Biochemist: Our target is the N-terminal domain of azaphilone pigments biosynthesis cluster protein L from Fusarium. The binder, a 63-residue minibinder, covers a helical surface that mixes oily side chains with acidic ones and an arginine. Here are the two chains.

Target: MDGLSVAASCIAVIQAADQTYKIISQFVRDCKEAKSDLGAVSQELSTLTKILTQLKDIVPDGGGFADSELTNNTKRDIRDIISSCSVVAREIEDVLSGHEGRLAALSWATRGKRKVATSKVLLETNRRALSLAVDTITIATA

Starting binder: MSRRRRRRLRDFLLRYFRAFRHVVAKIRNYALFGGDDDDLRAALRRMDELEREFREEARRAAR

Co-folded model of the target and the binder:
């Protein structure tokens, strides 16, 4: 994350979410049992992408916050939340990648379902925080 | 926007992000070690409370 702007970090996570979405789609073809749970994750990734797009557009490189304390600490916290989204996306990829046919069902039954449930809650929590950040920045710059 | 309102928004974000970090830590801990989820639920309630406070404050500012 060092050296990346908030906007660049948002774009990176949007790209990672798209990759994760494709991996989910492939996995569900091999493990229909996972369709409902992974569909919920795909929906969360879609919502997250929309929020990251909004955030990317409202945090300009040369402006934004009038208070320097708010600007510095707030940007760092927001970048940390965005970075957390990348970590979770990678964890989902790792759980789902490399399994085909009946190996997908075995992986899902033994540990995939639990790990995806955790990842979904983390994505939801990150989404809530980023949504509130977008709303707060919008009000502060209105 | 007044200095007082801007300070309230900063203070709110600081409180909210603290609550958020507690929730994330509790999710990760529960996933690793199991056990009861009372701490996670309490952290989620605190985060929910702060969201409600924000929505009420935002509604007031829009008037």
């Amino acid at each position: 994350m060092d050296g990346l702007s908030v906007a660049a970090s948002c774009i990176a996570v949007i790209q990672a979410a798209d990759q994760t979405y494709k991996i989910i789609s492939q996995f569900v073809r091999d493990c229909k049992e996972a369709k409902s749970d992974l569909g919920a994750v795909s929906q969360e990734l879609s919502t997250l992408t929309k929020i990251l797009t909004q955030l990317k557009d409202i945090v300009p490189d040369g402006g934004g916050f009038a208070d320097s304390e708010l600007t510095n600490n707030t940007k760092r916290d927001i970048r940390d939340i965005i970075s957390s989204c990348s970590v979770v996306a990678r964890e989902i990829e790792d759980v789902l990648s490399g399994h085909e046919g009946r190996l997908a069902a075995l992986s899902w039954a033994t540990r995939g379902k639990r790990k995806v449930a955790t990842s979904k809650v983390l994505l939801e929590t990150n989404r809530r925080a980023l949504s509130l950040a977008v709303d707060t920045i919008t009000i502060a710059t209105a | 926007m007044s200095r007082r309102r801007r300070r309230r928004l900063r203070d709110f974000l600081l409180r909210y992000f603290r609550a958020f970090r507690h929730v994330v830590a509790k999710i990760r801990n529960y996933a690793l070690f199991g056990g009861d989820d009372d701490d996670l639920r309490a952290a989620l309630r605190r985060m929910d409370e702060l969201e409600r406070e924000f929505r009420e404050e935002a509604r007031r500012a829009a008037r």

What holds them together at the outset?

Structural biologist: Two binder helices do the work. On the first, L9, L13, Y16, F17, F20 and I27 pack against the target, while R21 and R28 pair with the target's D77 and E91. On the second, F54 packs on the target's L132, D135 and T136, and D48 and E51 both form salt bridges with its R128. Every structure here is a computed model, and every gain, loss or tie we discuss is a computational estimate, not a measurement.

Biochemist: Take binder helix 1 first. Y to F at position 16 would impair recognition of the target. True?

Structural biologist: True, recognition is predicted to be impaired, so Y16 stays. F16 still packs on the target's A129 and L132, as Y16 does. The only chemical difference is the lost hydroxyl, but the contacts show no role for it, so they don't explain the drop.

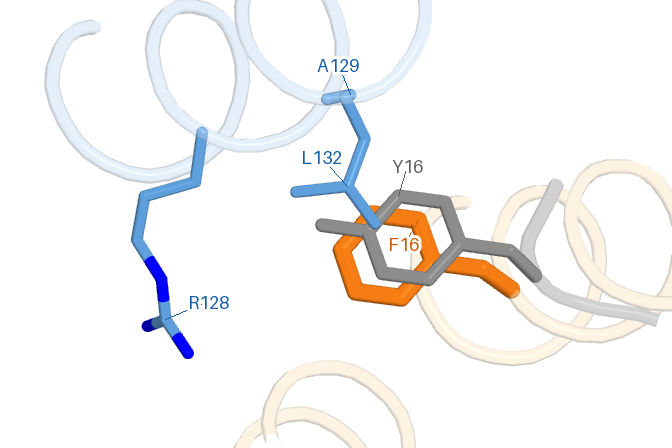
Close-up of Y to F at position 16 with target residues R128, A129 and L132; the old side chain is gray, the new one orange and the target blue. Only one of the repeated predictions is pictured each time, with dashes for its possible hydrogen bonds; some don't hold up in repeat predictions, and the text doesn't count them.

Biochemist: Next, a double design: F to N at position 17 on helix 1, and F to E at position 54 on helix 2. How would you evaluate its effect on affinity?

Structural biologist: Predicted affinity falls sharply, and the current lead is kept. F17 packs on the target's D77, I78 and I81, and F54 on L132, D135 and T136. Neither replacement settles into a reliable position. Small polar N and charged E probably can't replace aromatic packing, though the pair doesn't tell us which change costs more.

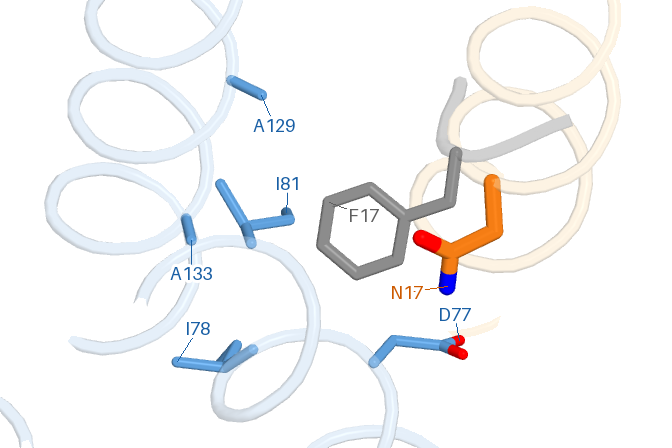
Close-up of F to N at position 17, laid onto the earlier design's pose, with target residues D77, I78, I81, A129 and A133.

Biochemist: What is the expected outcome of R to L at position 28 on helix 1 together with A to V at position 58 on helix 2?

Structural biologist: Probably diminished binding, so neither is carried forward. R28 pairs with the target's E91 and packs on L122; L28 holds no steady contact. V58 does gain packing on the target's I139, and the binder's V24 now reaches L122. Losing the positive charge near E91 is a likely reason, but the substitutions came together.

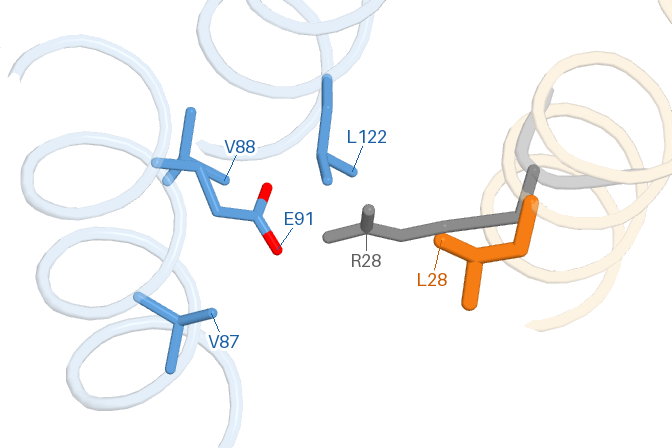
Close-up of R to L at position 28 with target residues V87, V88, E91 and L122.

Biochemist: Does F to E at position 20 on helix 1, combined with E to Q at position 51 on helix 2, give better affinity than the current lead?

Structural biologist: No, the prediction is poorer affinity, and the lead stands. F20 packs on the target's I81, T125, N126 and A129; E20 keeps only T125 and A129. Q51 swaps a salt bridge with the target's R128 for a hydrogen bond. Both changes may weaken the interface, the first by placing charge against a partly oily patch, but their shares can't be separated.

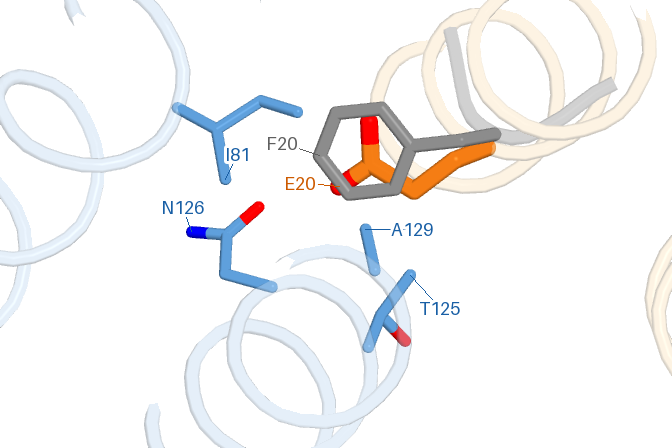
Close-up of F to E at position 20 with target residues I81, T125, N126 and A129.

Biochemist: Stay with position 51, now on its own. E to A there would impair recognition. True?

Structural biologist: True, and the predicted impairment is large; E51 is retained. A51 has no charge to offer the target's R128, and its placement is uncertain. The lost salt bridge is the likeliest reason, even though the binder's D48 also pairs with R128 in the lead.

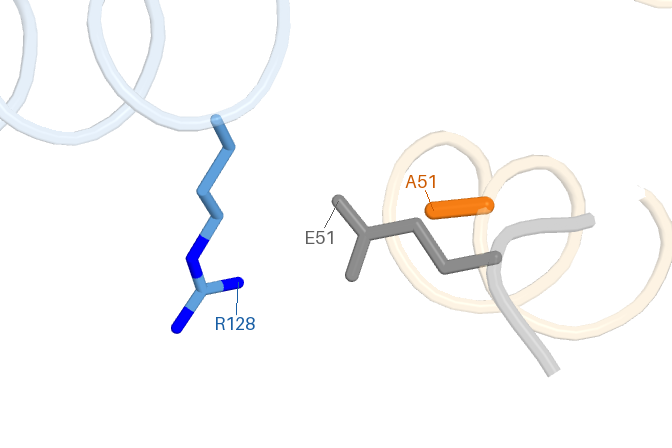
Close-up of E to A at position 51 with target residue R128.

Biochemist: Evaluate F to W at position 54 on helix 2.

Structural biologist: No discernible effect on affinity is predicted, so F54 stays. W54 keeps the packing on the target's L132, D135 and T136, and adds I139 and a hydrogen bond to T136. Those extra contacts bring no predicted gain, and the model doesn't show why.

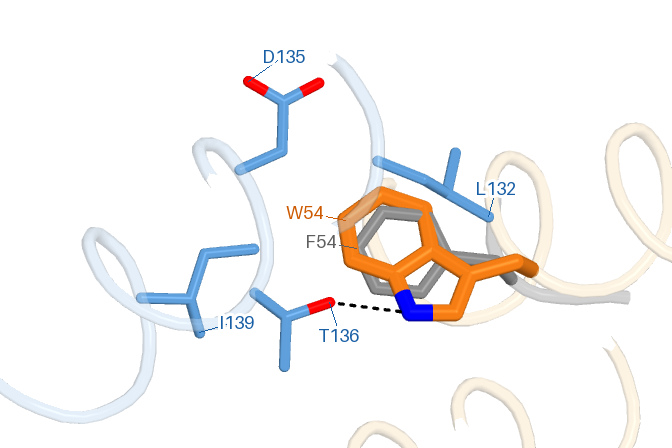
Close-up of F to W at position 54 with target residues L132, D135, T136 and I139.

Biochemist: What would you expect from F to Y at position 12 plus F to A at position 17, both on helix 1?

Structural biologist: Probably much weaker binding; the lead is unchanged. Position 12 has no steady target contact before or after. A17 merely grazes the target's D77, losing F17's hold on I78 and I81, and the binder's I27 and A31 also lose contacts. A side chain too small to fill the space is the likely problem, though F12Y isn't tested alone.

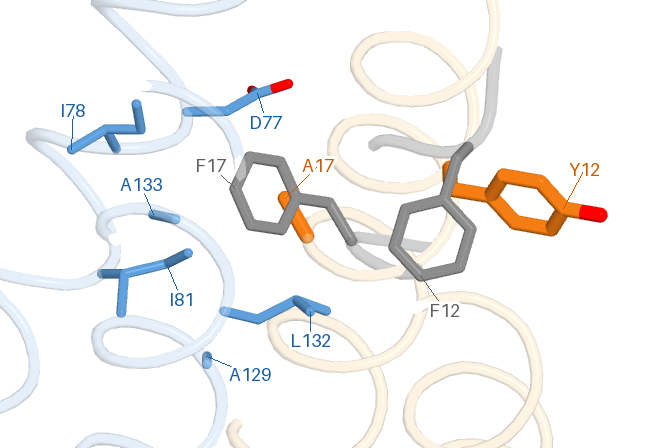
Close-up of F to A at position 17 and F to Y at position 12 with target residues D77, I78, I81, A129, L132 and A133.

Biochemist: Does R to K at position 28, paired with F to Y at position 54, improve on the current lead?

Structural biologist: No, affinity is predicted to be about equal, so neither is adopted. K28 loses steady contact with the target's E91 and L122, but keeps a positive charge. Y54 still packs on the target's L132 and hydrogen-bonds to T136, through both its side chain and its backbone. Retained charge and aromaticity may explain the tie, or one change may offset the other.

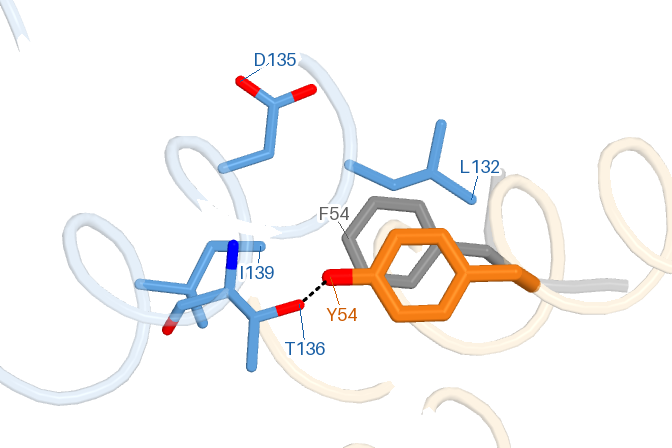
Close-up of F to Y at position 54 with target residues L132, D135, T136 and I139.

Biochemist: Near the start of helix 1, L to A at position 9 would impair recognition. True?

Structural biologist: True, with a large predicted loss, so L9 remains. L9 packs on the target's I139, whereas A9 only brushes T136. The shorter side chain probably gives up useful oily contact.

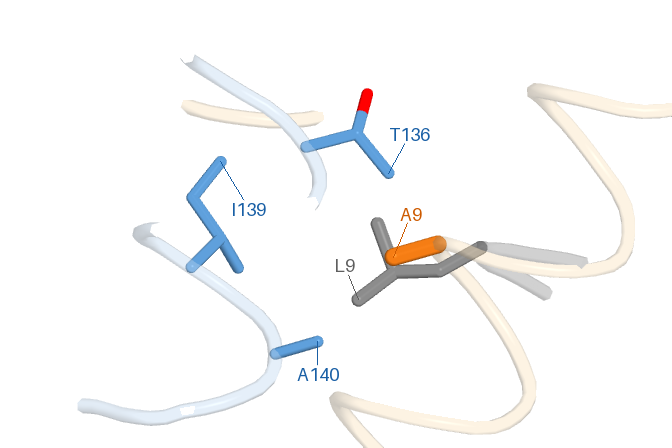
Close-up of L to A at position 9 with target residues T136, I139 and A140.

Biochemist: Back to position 20, alone this time: F to S. What happens to affinity?

Structural biologist: Affinity is predicted to increase, and S20 joins the current lead. S20 itself only grazes the target's T125 and A129, far less than F20 did. But the binder's F17 now also packs on A133, and V24 on L122 and T125. The smaller side chain may let these neighbours settle closer.

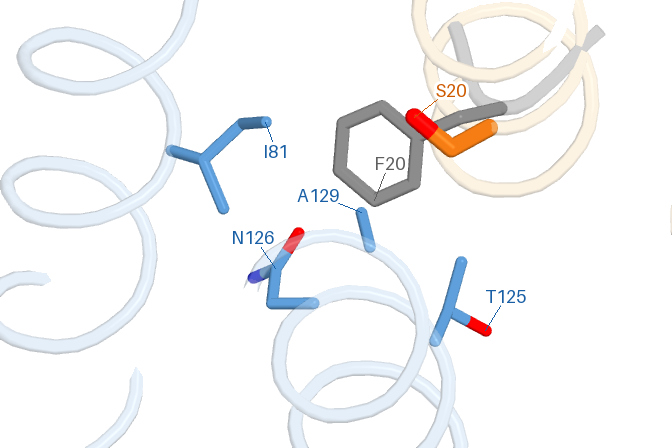
Close-up of F to S at position 20 with target residues I81, T125, N126 and A129.

Biochemist: With S20 in place, what is the expected outcome of Y to F at position 16?

Structural biologist: Probably diminished binding, so Y16 is kept. F16 holds the target's A129 and L132 and adds R128, yet F17 loses A133 and V24 loses T125. The binder's R28 also comes near the target's K115, a like charge. Those changes may contribute to the loss.

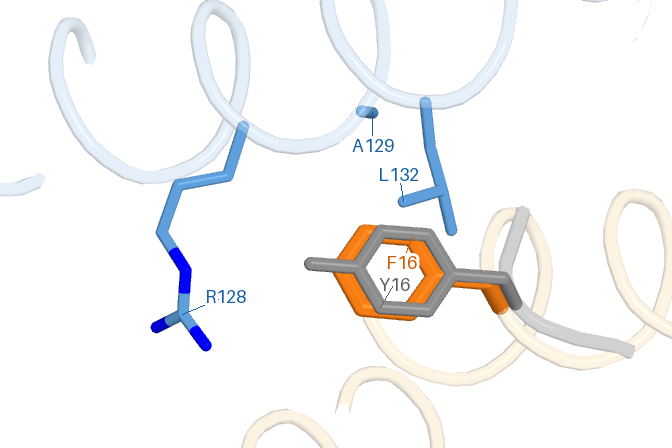
Close-up of Y to F at position 16 with target residues R128, A129 and L132.

Biochemist: Does L to F at position 14 on helix 1, with R to F at position 55 on helix 2, give better affinity than the current lead?

Structural biologist: No, poorer affinity is predicted, and both are dropped. L14 packs on the target's T74, but the bulkier F14 finds no steady contact. F55 only skims L132 and D135. The extra aromatic bulk seems to earn little here, though the two effects can't be split.

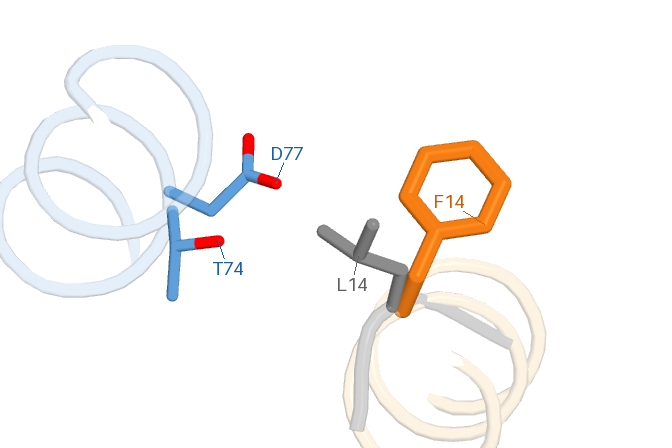
Close-up of L to F at position 14 with target residues T74 and D77.

Biochemist: R to I at position 6, early in helix 1, would impair recognition. True?

Structural biologist: Not true; recognition is predicted to hold steady, and R6 stays. R6 packs on the target's E69, while I6 packs on A140 instead, as the binder's M1 lets go of A140. One contact may simply stand in for another.

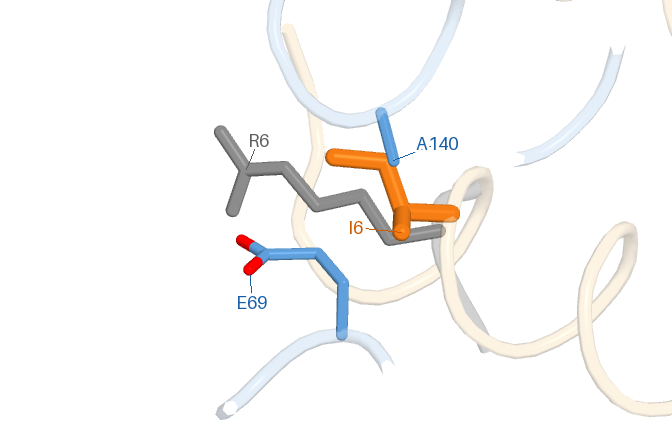
Close-up of R to I at position 6 with target residues E69 and A140.

Biochemist: Evaluate F to M at position 17 for affinity.

Structural biologist: Affinity is predicted to decrease, so F17 is retained. M17 keeps the target's D77, I78, I81 and A129 but loses A133. It is oily and fairly large, yet not aromatic, which may be why it falls short.

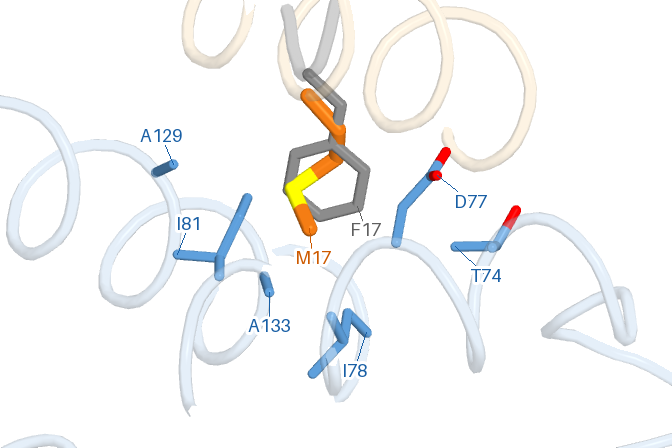
Close-up of F to M at position 17 with target residues T74, D77, I78, I81, A129 and A133.

Biochemist: What is expected from R to F at position 10 and F to L at position 12, both on helix 1?

Structural biologist: Probably improved binding; both enter the current lead. R10 packs on the target's E69, while F10 packs on L70, T74, T136 and A140. The binder's R3 gains a salt bridge with D67, though L9 loses I139. Position 12 still has no steady contact. F10's broader oily packing is a plausible reason, but L12's share is unknown.

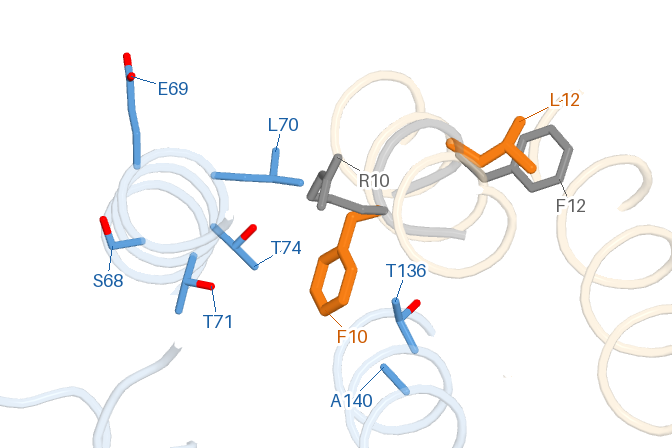
Close-up of R to F at position 10 and F to L at position 12 with target residues S68, E69, L70, T71, T74, T136 and A140.

Biochemist: Does Y to F at position 16, now joined by I to T at position 27 on the same helix, beat the current lead?

Structural biologist: No, about equal affinity is predicted, and neither is adopted. F16 keeps the target's A129 and L132 and adds R128; T27 keeps V121 and L122. L9 regains I139, but R3 loses D67 and V24 loses T125. These gains and losses may balance.

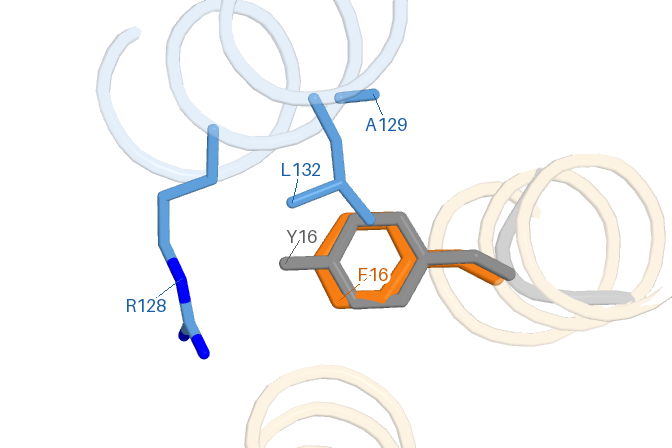
Close-up of Y to F at position 16 with target residues R128, A129 and L132.

Biochemist: Which design finishes on top?

Structural biologist: The one carrying F10, L12 and S20, predicted to bind far better than the starting binder.

Final binder: MSRRRRRRLFDLLLRYFRASRHVVAKIRNYALFGGDDDDLRAALRRMDELEREFREEARRAAR

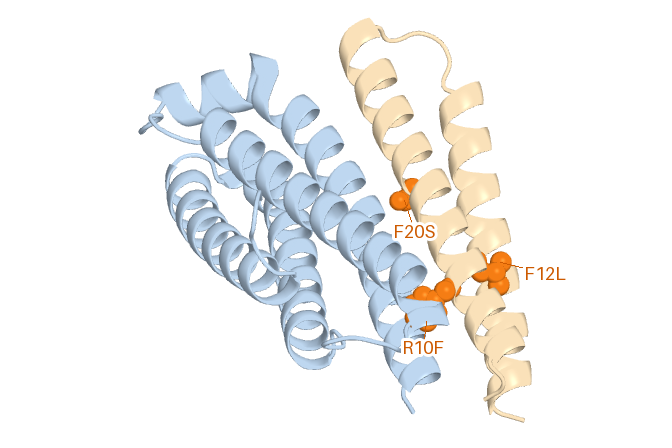
The whole final complex, with the target pale blue, the binder pale orange and the side chains that differ from the start shown as orange spheres.

Biochemist: So what does this target want from a binder?

Structural biologist: The predictions favor a large aromatic at position 17, against the target's D77, I78 and I81: M is worse, and A and N each appear in much weaker designs. Position 54 suits an aromatic too, with F, W and probably Y about equal. Position 10 seems to welcome F, although it was tested only alongside L12.

For charge, keep E51 for the target's R128, and a positive side chain at position 28 near E91.

Biochemist: And what should I avoid?

Structural biologist: Don't assume bigger is better. At position 20, small S beats F, while E does poorly in a paired design. Avoid trimming L9 without a retest: its loss is costly in the starting binder, but its I139 contact is absent from the final one. Keep Y16 by default, since F is worse alone on two leads and merely level when paired with T27. And don't simply count contacts, because W54 adds some with no predicted benefit.